# Nanobody substitutions against the ribonuclease P protein component

The target is the ribonuclease P protein component from Planctomycetaceae.

Target sequence: MTGSPNDPRRQNSSIKPFGFPSEHRIRSQQDFDAIYAAKQRAGDQNLLLFAIRNDLPQTRLGLSVSKKNGNAIKRARKKRLLREAFRLIRSQLPAGLDLIAIPRADQDGDLKGYQKSLKYLSQKLKRRLEQQSG

Starting nanobody, numbered sequentially: QVQLQESGGGLVQAGGSLRLSCAASGSISYDLWMGWYRQAPGKQRELVAHSFNGYYTKYADSVKGRFTISRDNAKNTVYLQMNSLKPEDTAVYYCNANVDDDDDGPYDYWGQGTQVTVSS

In silico complex, binder last:
């Protein structure tokens, strides 16, 4: 009879690393195009956010960080901050949305600002989309 | 509020080119969609091209490769460069701006229209 295992590897296959798991990520151009075409957006000083409803239990995020944001290093930093912000507040966002986040190019951005903006803007857009579908 | 003024329409022979302009005035925001629609006699108004400032541009299939939408932010002006024009492109062309209304969501503003006629 074996005792209780203390092997940390028992949890490895079910533990996702920090970041941006595929089930929460929008990847196809077709999905991006559908979100943009609905024209449902809201913005603040940190972000512009587009949204549509999806048929999924979770909210998904796509990023659009244009060359106006700077060189590849600056764009990669904004992408990392937005992914981290989403990960940290994902449980506080409305469910069932496909979102495109567009950071304001004239702002450096920071983690707390992006968290606040994602939460506020996604809730605003969810309310509008519920009113639209009636 | 946003006001839109089109110019640049006219008569052109098939294969020719025209450049439409639309000057926007009033409260202009970062979040302004701009585009061009057209309406031929007896038909419904249809999208030609619309754009969200460097992030998204879509053209109707019938104009892809021939028409180009562009924007001059310093002049608050959007353009439609129309090349290789066909008689089927004959229509009244309308400038459109779509703005975010905080309470009601997106709202469309329209210009008065400019006639484009393409002779065979």
């Amino acid at each position: 009879m074996t005792g209780s295992p203390n092997d940390p590897r028992r949890q490895n296959s079910s533990i996702k690393p920090f970041g941006f798991p595929s089930e929460h990520r929008i990847r196809s151009q077709q999905d991006f195009d559908a979100i943009y075409a609905a024209k449902q957006r809201a913005g603040d000083q940190n972000l512009l956010l587009f949204a549509i409803r999806n048929d999924l239990p979770q909210t998904r995020l796509g990023l659009s960080v244009s060359k106006k944001n700077g060189n590849a290093i600056k764009r990669a930093r904004k992408k990392r901050l937005l992914r981290e912000a989403f990960r940290l507040i994902r449980s506080q966002l409305p469910a069932g949305l496909d979102l495109i986040a567009i950071p304001r190019a004239d702002q450096d951005g920071d983690l707390k600002g992006y968290q606040k903006s994602l939460k506020y803007l996604s809730q605003k857009l969810k309310r509008r989309l519920e009113q639209q579908s009636g | 509020q946003v006001q839109l003024q089109e110019s640049g329409g006219g008569l052109v022979q098939a294969g020719g080119s025209l450049r439409l302009s639309c000057a926007a005035s009033g409260s202009i925001s970062y979040d302004l969609w701009m585009g061009w629609y057209r309406q031929a006699p007896g038909k419904q108004r249809e999208l030609v091209a619309h754009s969200f400032n460097g992030y998204y541009t879509k053209y109707a299939d019938s104009v892809k490769g021939r028409f180009t939408i562009s924007r001059d932010n310093a002049k608050n002006t959007v353009y439609l460069q129309m090349n290789s024009l066909k008689p089927e492109d004959t229509a009244v062309y309308y400038c459109n701006a779509n703005v975010d209304d905080d309470d009601d969501g997106p709202y469309d503003y329209w210009g008065q229209g400019t006639q484009v006629t393409v002779s065979s």

All structures and binding effects described here are computed predictions, not experimental measurements.

## Trial 1

Leu32→Arg/Tyr55→Phe/Asn98→Ser/Asp101→Thr is predicted to destabilize the complex greatly, so the starting nanobody remains the incumbent. Originally, Tyr55 rests against target Tyr36, Ser66 and Ile102, while Asn98 hydrogen-bonds to target Arg41. The variant cannot be placed reliably, but a shorter hydrogen-bonding group and added positive charge near that arginine may both be costly.

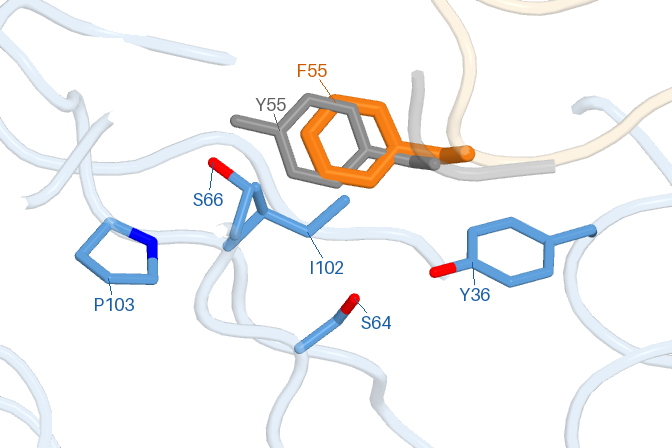
Tyr55→Phe (old side chain gray, new orange) with target Tyr36, Ser66 and Ile102 (blue). In every panel, a dashed line is a polar contact in that particular model; the discussion ignores those that don't recur across predictions.

## Trial 2

Asp31→Lys/Asn98→Glu/Asp100→Trp/Asp102→Tyr also brings a large predicted destabilization. The replaced aspartates form salt bridges with target Arg104, Arg128 and Lys124, respectively. Lost charge pairing is a plausible cause, although the variant has no dependable structure.

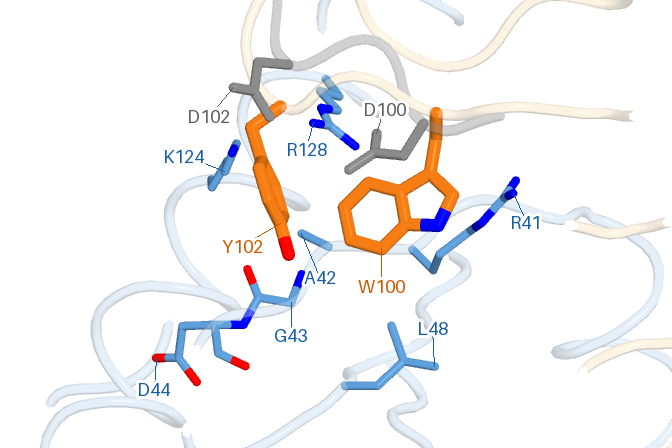
Asp100→Trp/Asp102→Tyr, overlaid on the incumbent's pose, with target Arg41, Lys124 and Arg128.

## Trial 3

Leu32→Ala leaves predicted stability essentially unchanged and is not retained. Either side chain at this CDR1 position only grazes target Arg41, suggesting that leucine's bulk adds little.

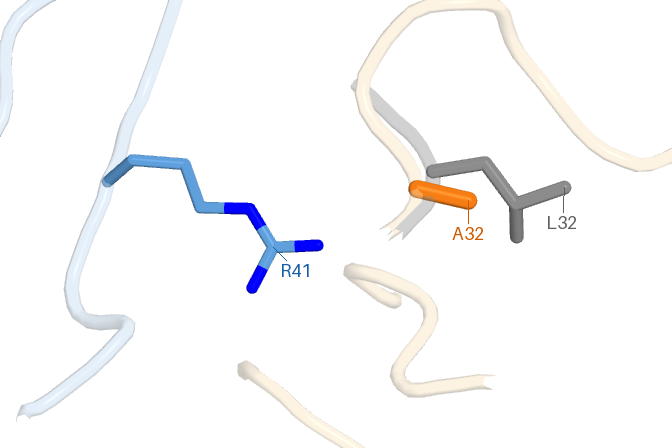
Leu32→Ala beside target Arg41.

## Trial 4

Tyr30→Asp/Asn53→Gly/Tyr55→Val/Asp100→Tyr is predicted to destabilize the complex. Position 30 loses contact with target Arg104, position 53 loses its hydrogen bond to target Lys68, and Val55 reaches only target Ile102. Tyr100 trades a salt bridge for packing against target Arg41 and Ala42. New polar contacts from binder Tyr56 and Lys58 to target Asp33 apparently fail to compensate.

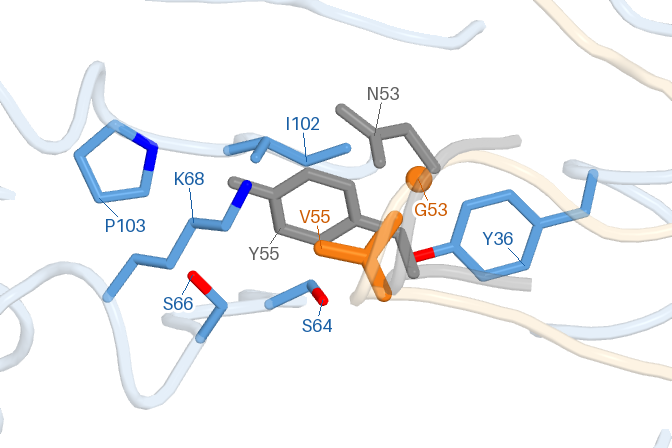
Asn53→Gly/Tyr55→Val with target Tyr36, Lys68 and Ile102.

## Trial 5

Trp33→Phe/Asn53→Asp/Lys58→Gln/Asp102→Tyr is predicted to stabilize the complex and becomes the incumbent. In CDR1, Phe33 stays against target Lys39 and Phe50 while exchanging target Tyr36 for Arg41. In CDR2, Asp53 turns a hydrogen bond with target Lys68 into a salt bridge. Position 58 remains unengaged, and position 102 loses its bonds to target Lys124 and Arg128. The new charge pair and altered packing may outweigh that loss, but no substitution is isolated.

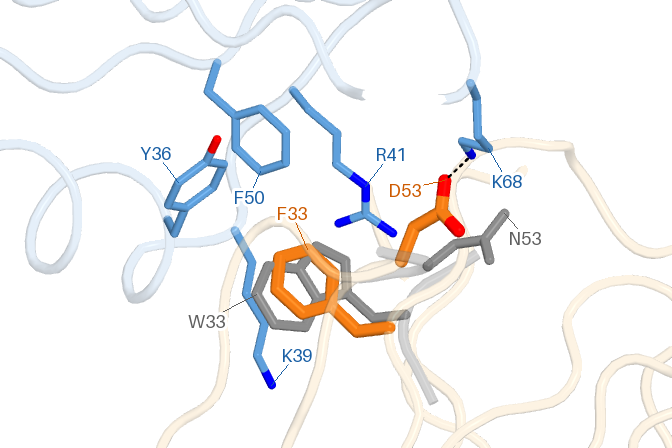
Trp33→Phe/Asn53→Asp with target Lys39, Arg41, Phe50 and Lys68.

## Trial 6

Tyr56→Phe further stabilizes the modelled complex and is carried forward. Both rings at this CDR2 position lie against target Asp33, Tyr36 and Ala37, so the contacts do not explain the gain. This helical patch may suit a ring with no hydroxyl to desolvate.

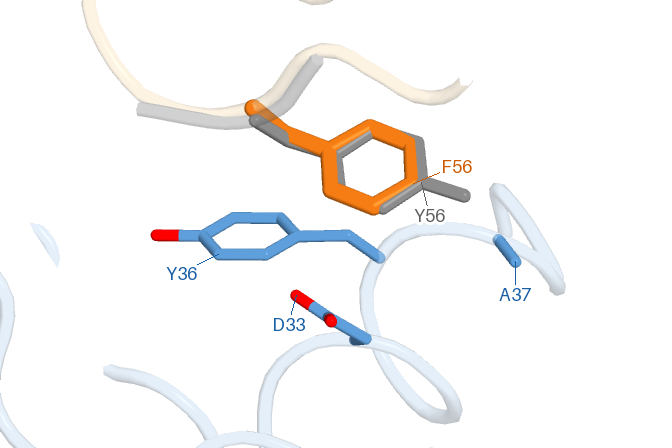
Tyr56→Phe with target Asp33, Tyr36 and Ala37.

## Trial 7

Strong destabilization is predicted for Phe33→Trp/Tyr55→Trp/Asn96→Thr/Gly105→Leu. The incumbent's Tyr55 fits among target Tyr36, Ser64 and Ile102 and hydrogen-bonds to target Ser66, whereas binder Asn96 and Gly105 are peripheral. Tryptophan might crowd the site around position 55, but no reliable pose is available to check this.

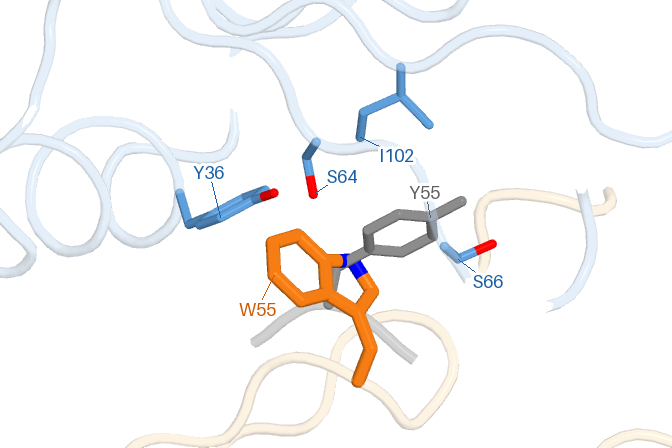
Tyr55→Trp, overlaid on the incumbent's pose, with target Tyr36, Ser64, Ser66 and Ile102.

## Trial 8

Leu32→Val/Phe33→Tyr/Phe52→Met/Phe56→Asp is predicted to destabilize the complex severely, and its binding geometry is uncertain. In the incumbent, Phe33 and Phe52 both meet target Phe50, and Phe56 covers the nearby helix. Removing rings and adding polarity probably disrupts this packing, and Asp56 could repel target Asp33.

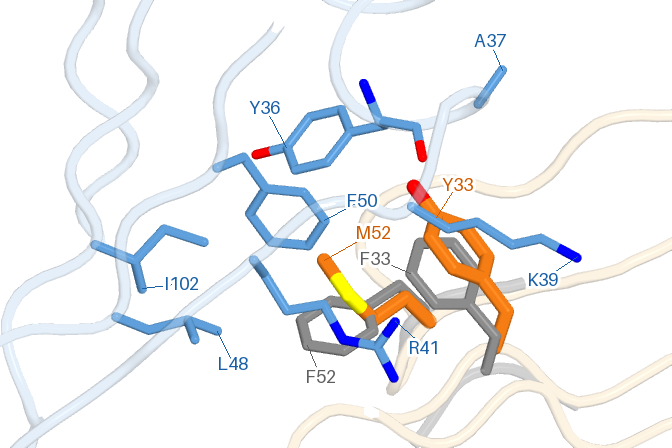
Phe33→Tyr/Phe52→Met, overlaid on the incumbent's pose, with target Lys39, Leu48 and Phe50.

## Trial 9

Phe52→Met alone greatly destabilizes the predicted complex. This CDR2 position still contacts target strand residues Leu48 and Phe50, and binder Tyr102 gains a backbone hydrogen bond to target Arg128. Lost contacts therefore offer no explanation; a flat, rigid ring may fit this hydrophobic surface better than a flexible chain.

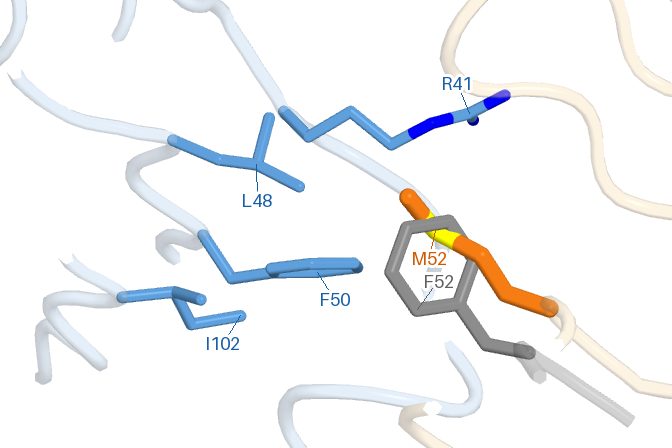
Phe52→Met with target Leu48 and Phe50.

## Trial 10

Tyr30→Asp/Leu32→Ala/Phe56→Tyr/Tyr102→Asp is predicted to be strongly destabilizing. Contacts at positions 30, 32 and 56 are unchanged. Asp102 keeps the backbone hydrogen bond that the incumbent's Tyr102 makes to target Lys124, adding a salt bridge there and a backbone bond to target Arg128. These gains leave the outcome unexplained, although reversing the substitution from trial 6 probably contributes.

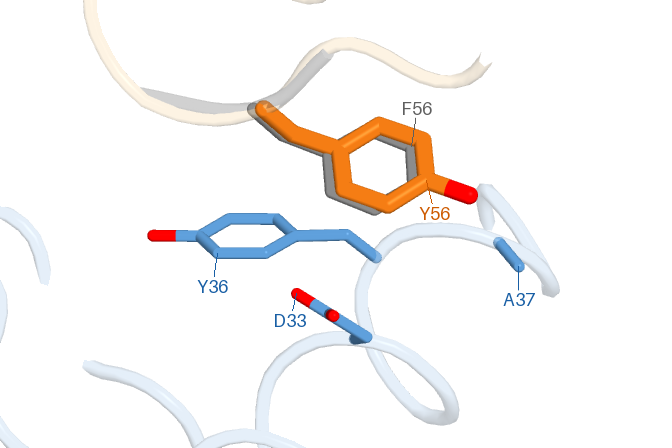
Phe56→Tyr with target Asp33, Tyr36 and Ala37.

## Trial 11

Tyr102→Phe has little effect on predicted stability, and the incumbent stands. A backbone hydrogen bond to target Lys124 gives way to glancing contact with target Lys124 and Arg128. Neither that bond nor this CDR3 hydroxyl appears essential here.

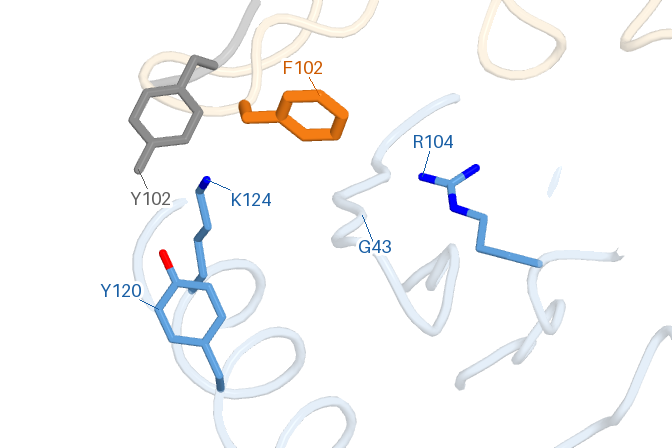
Tyr102→Phe with target Gly43, Arg104 and Lys124.

## Trial 12

Pro106→Gln is predicted to destabilize the complex. Proline sits against target Gln40, whereas glutamine hydrogen-bonds to the backbone of target Lys39 and Arg41. The new bonds may not repay the loss of proline's packing and its restraint on CDR3.

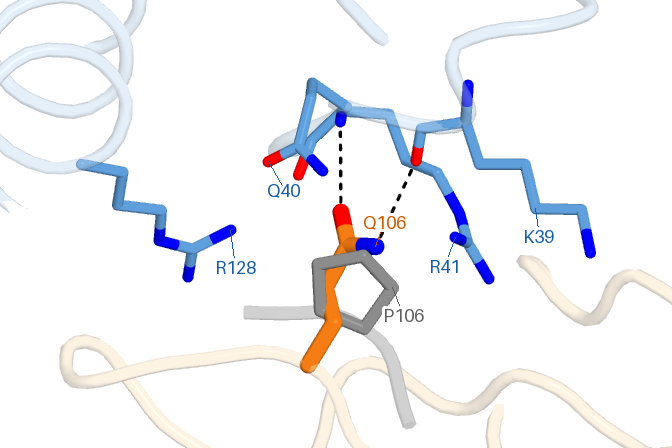
Pro106→Gln with target Lys39, Gln40 and Arg41.

## Trial 13

Phe56→Met sharply destabilizes the modelled complex. Methionine retains contact with target Tyr36 and Ala37 but loses target Asp33. Together with the tyrosine comparison, this suggests that the helix favors a side chain that is both aromatic and nonpolar.

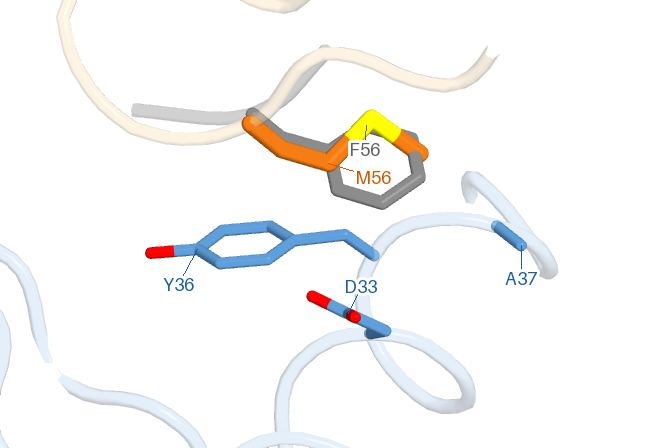
Phe56→Met with target Asp33, Tyr36 and Ala37.

## Trial 14

A large destabilization is predicted for Phe52→Leu/Asp100→Leu/Tyr102→Arg/Pro106→Trp. Leu52 keeps target Phe50 but exchanges target Leu48 for Tyr36. Arg102 has no stable partner, Trp106 only skims the surface, and binder Asn98 loses its packing against target Lys39. These changes apparently outweigh new contacts from Leu100 to target Ala42 and from binder Asp104 to target Lys124 and Arg128.

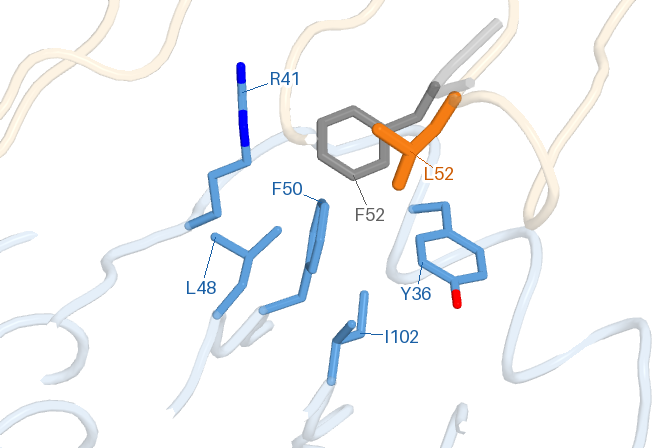
Phe52→Leu with target Tyr36, Leu48 and Phe50.

## Trial 15

Asp31→Tyr/His50→Tyr/Tyr55→His/Gly105→Asn is expected to destabilize the complex greatly and yields no trustworthy pose. It removes the Asp31 charge that pairs with target Arg104 and replaces the His50 and Tyr55 side chains, which hydrogen-bond to target Lys39 and Ser66, respectively. Any of these changes could contribute.

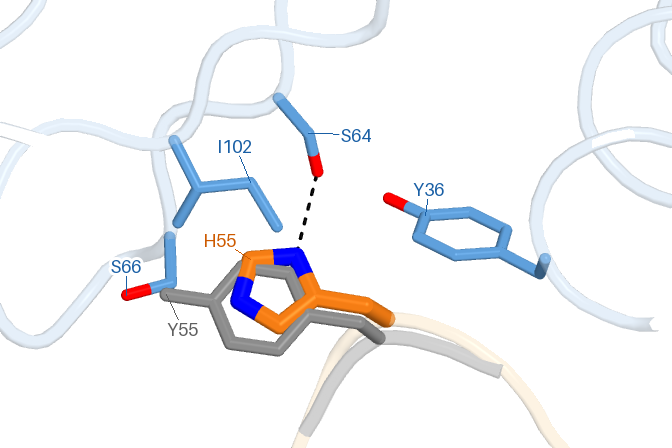
Tyr55→His with target Tyr36, Ser64, Ser66 and Ile102.

## Trial 16

Tyr30→Asp/Leu32→Ala/Tyr55→Ile/Asp100→Leu is predicted to stabilize the complex and becomes the incumbent. Positions 30 and 32 still make little or no contact. Ile55 retains only target Tyr36, giving up the hydrogen bond to target Ser66. In CDR3, Leu100 extends the packing at target Arg41 to Ala42, and binder Tyr102 gains a hydrogen bond to target Arg104. Added nonpolar contact may help, but Leu100 also appears in trial 14 and cannot be credited alone.

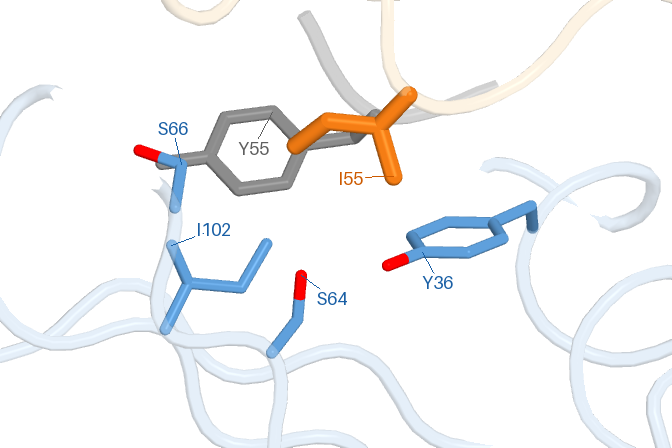
Tyr55→Ile with target Tyr36, Ser64, Ser66 and Ile102.

## Trial 17

Asp31→Asn/Phe52→Leu/Ile55→Ala/Asp103→Glu strongly destabilizes the predicted complex. Asn31 keeps its contacts with target Arg41 and Leu48, but target Arg104 loses both its salt bridge to this position and its hydrogen bond to binder Tyr102. Leu52 again exchanges target Leu48 for Tyr36, while positions 55 and 103 keep their partners. The missing charge and ring are the likeliest causes.

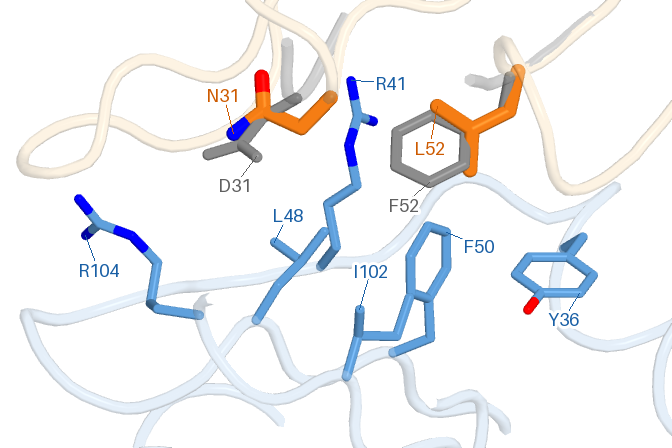
Asp31→Asn/Phe52→Leu with target Arg41, Leu48, Phe50 and Arg104.

## Final design and target preferences

The best design comes from trial 16 and includes the substitutions from trials 5 and 6. Its complex is predicted to be far more stable than the starting one.

Final sequence: QVQLQESGGGLVQAGGSLRLSCAASGSISDDAFMGWYRQAPGKQRELVAHSFDGIFTQYADSVKGRFTISRDNAKNTVYLQMNSLKPEDTAVYYCNANVLDYDDGPYDYWGQGTQVTVSS

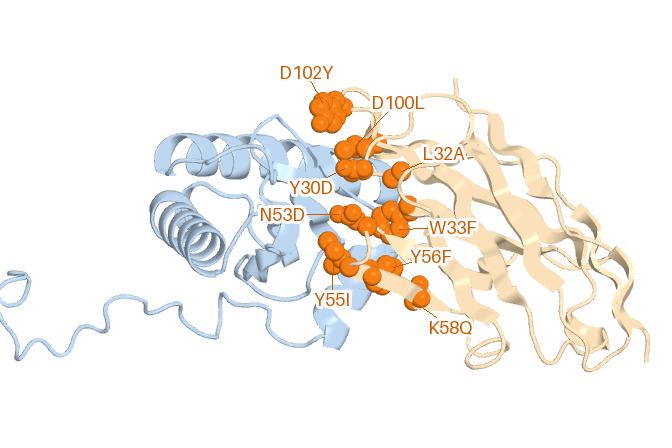
The final complex, with the target pale blue, the binder pale orange and side chains that differ from the start as orange spheres.

The predictions favor an aromatic core, most clearly binder Phe52 against target Leu48 and Phe50, and binder Phe56 against the helix bearing target Tyr36. Binder Phe33, Ile55 and Leu100 supply further nonpolar contact, though their support comes only from combined substitutions.

Around this core, the favored design meets basic residues with acidic or polar ones. Binder Asp31 and Asp53 pair with target Arg104 and Lys68, respectively. Binder Tyr37 and His50 hydrogen-bond to target Lys39, and binder Asn98 to target Arg41. In CDR3, proline is preferred at 106, and tyrosine and phenylalanine perform alike at 102 where compared.

The predictions argue against methionine at binder position 52 or 56, tyrosine at 56, glutamine at 106 and, less directly, leucine at 52 or loss of the acid at 31. Extra hydrogen bonds and salt bridges do not reliably improve predicted stability when the preferred nonpolar side chains are given up.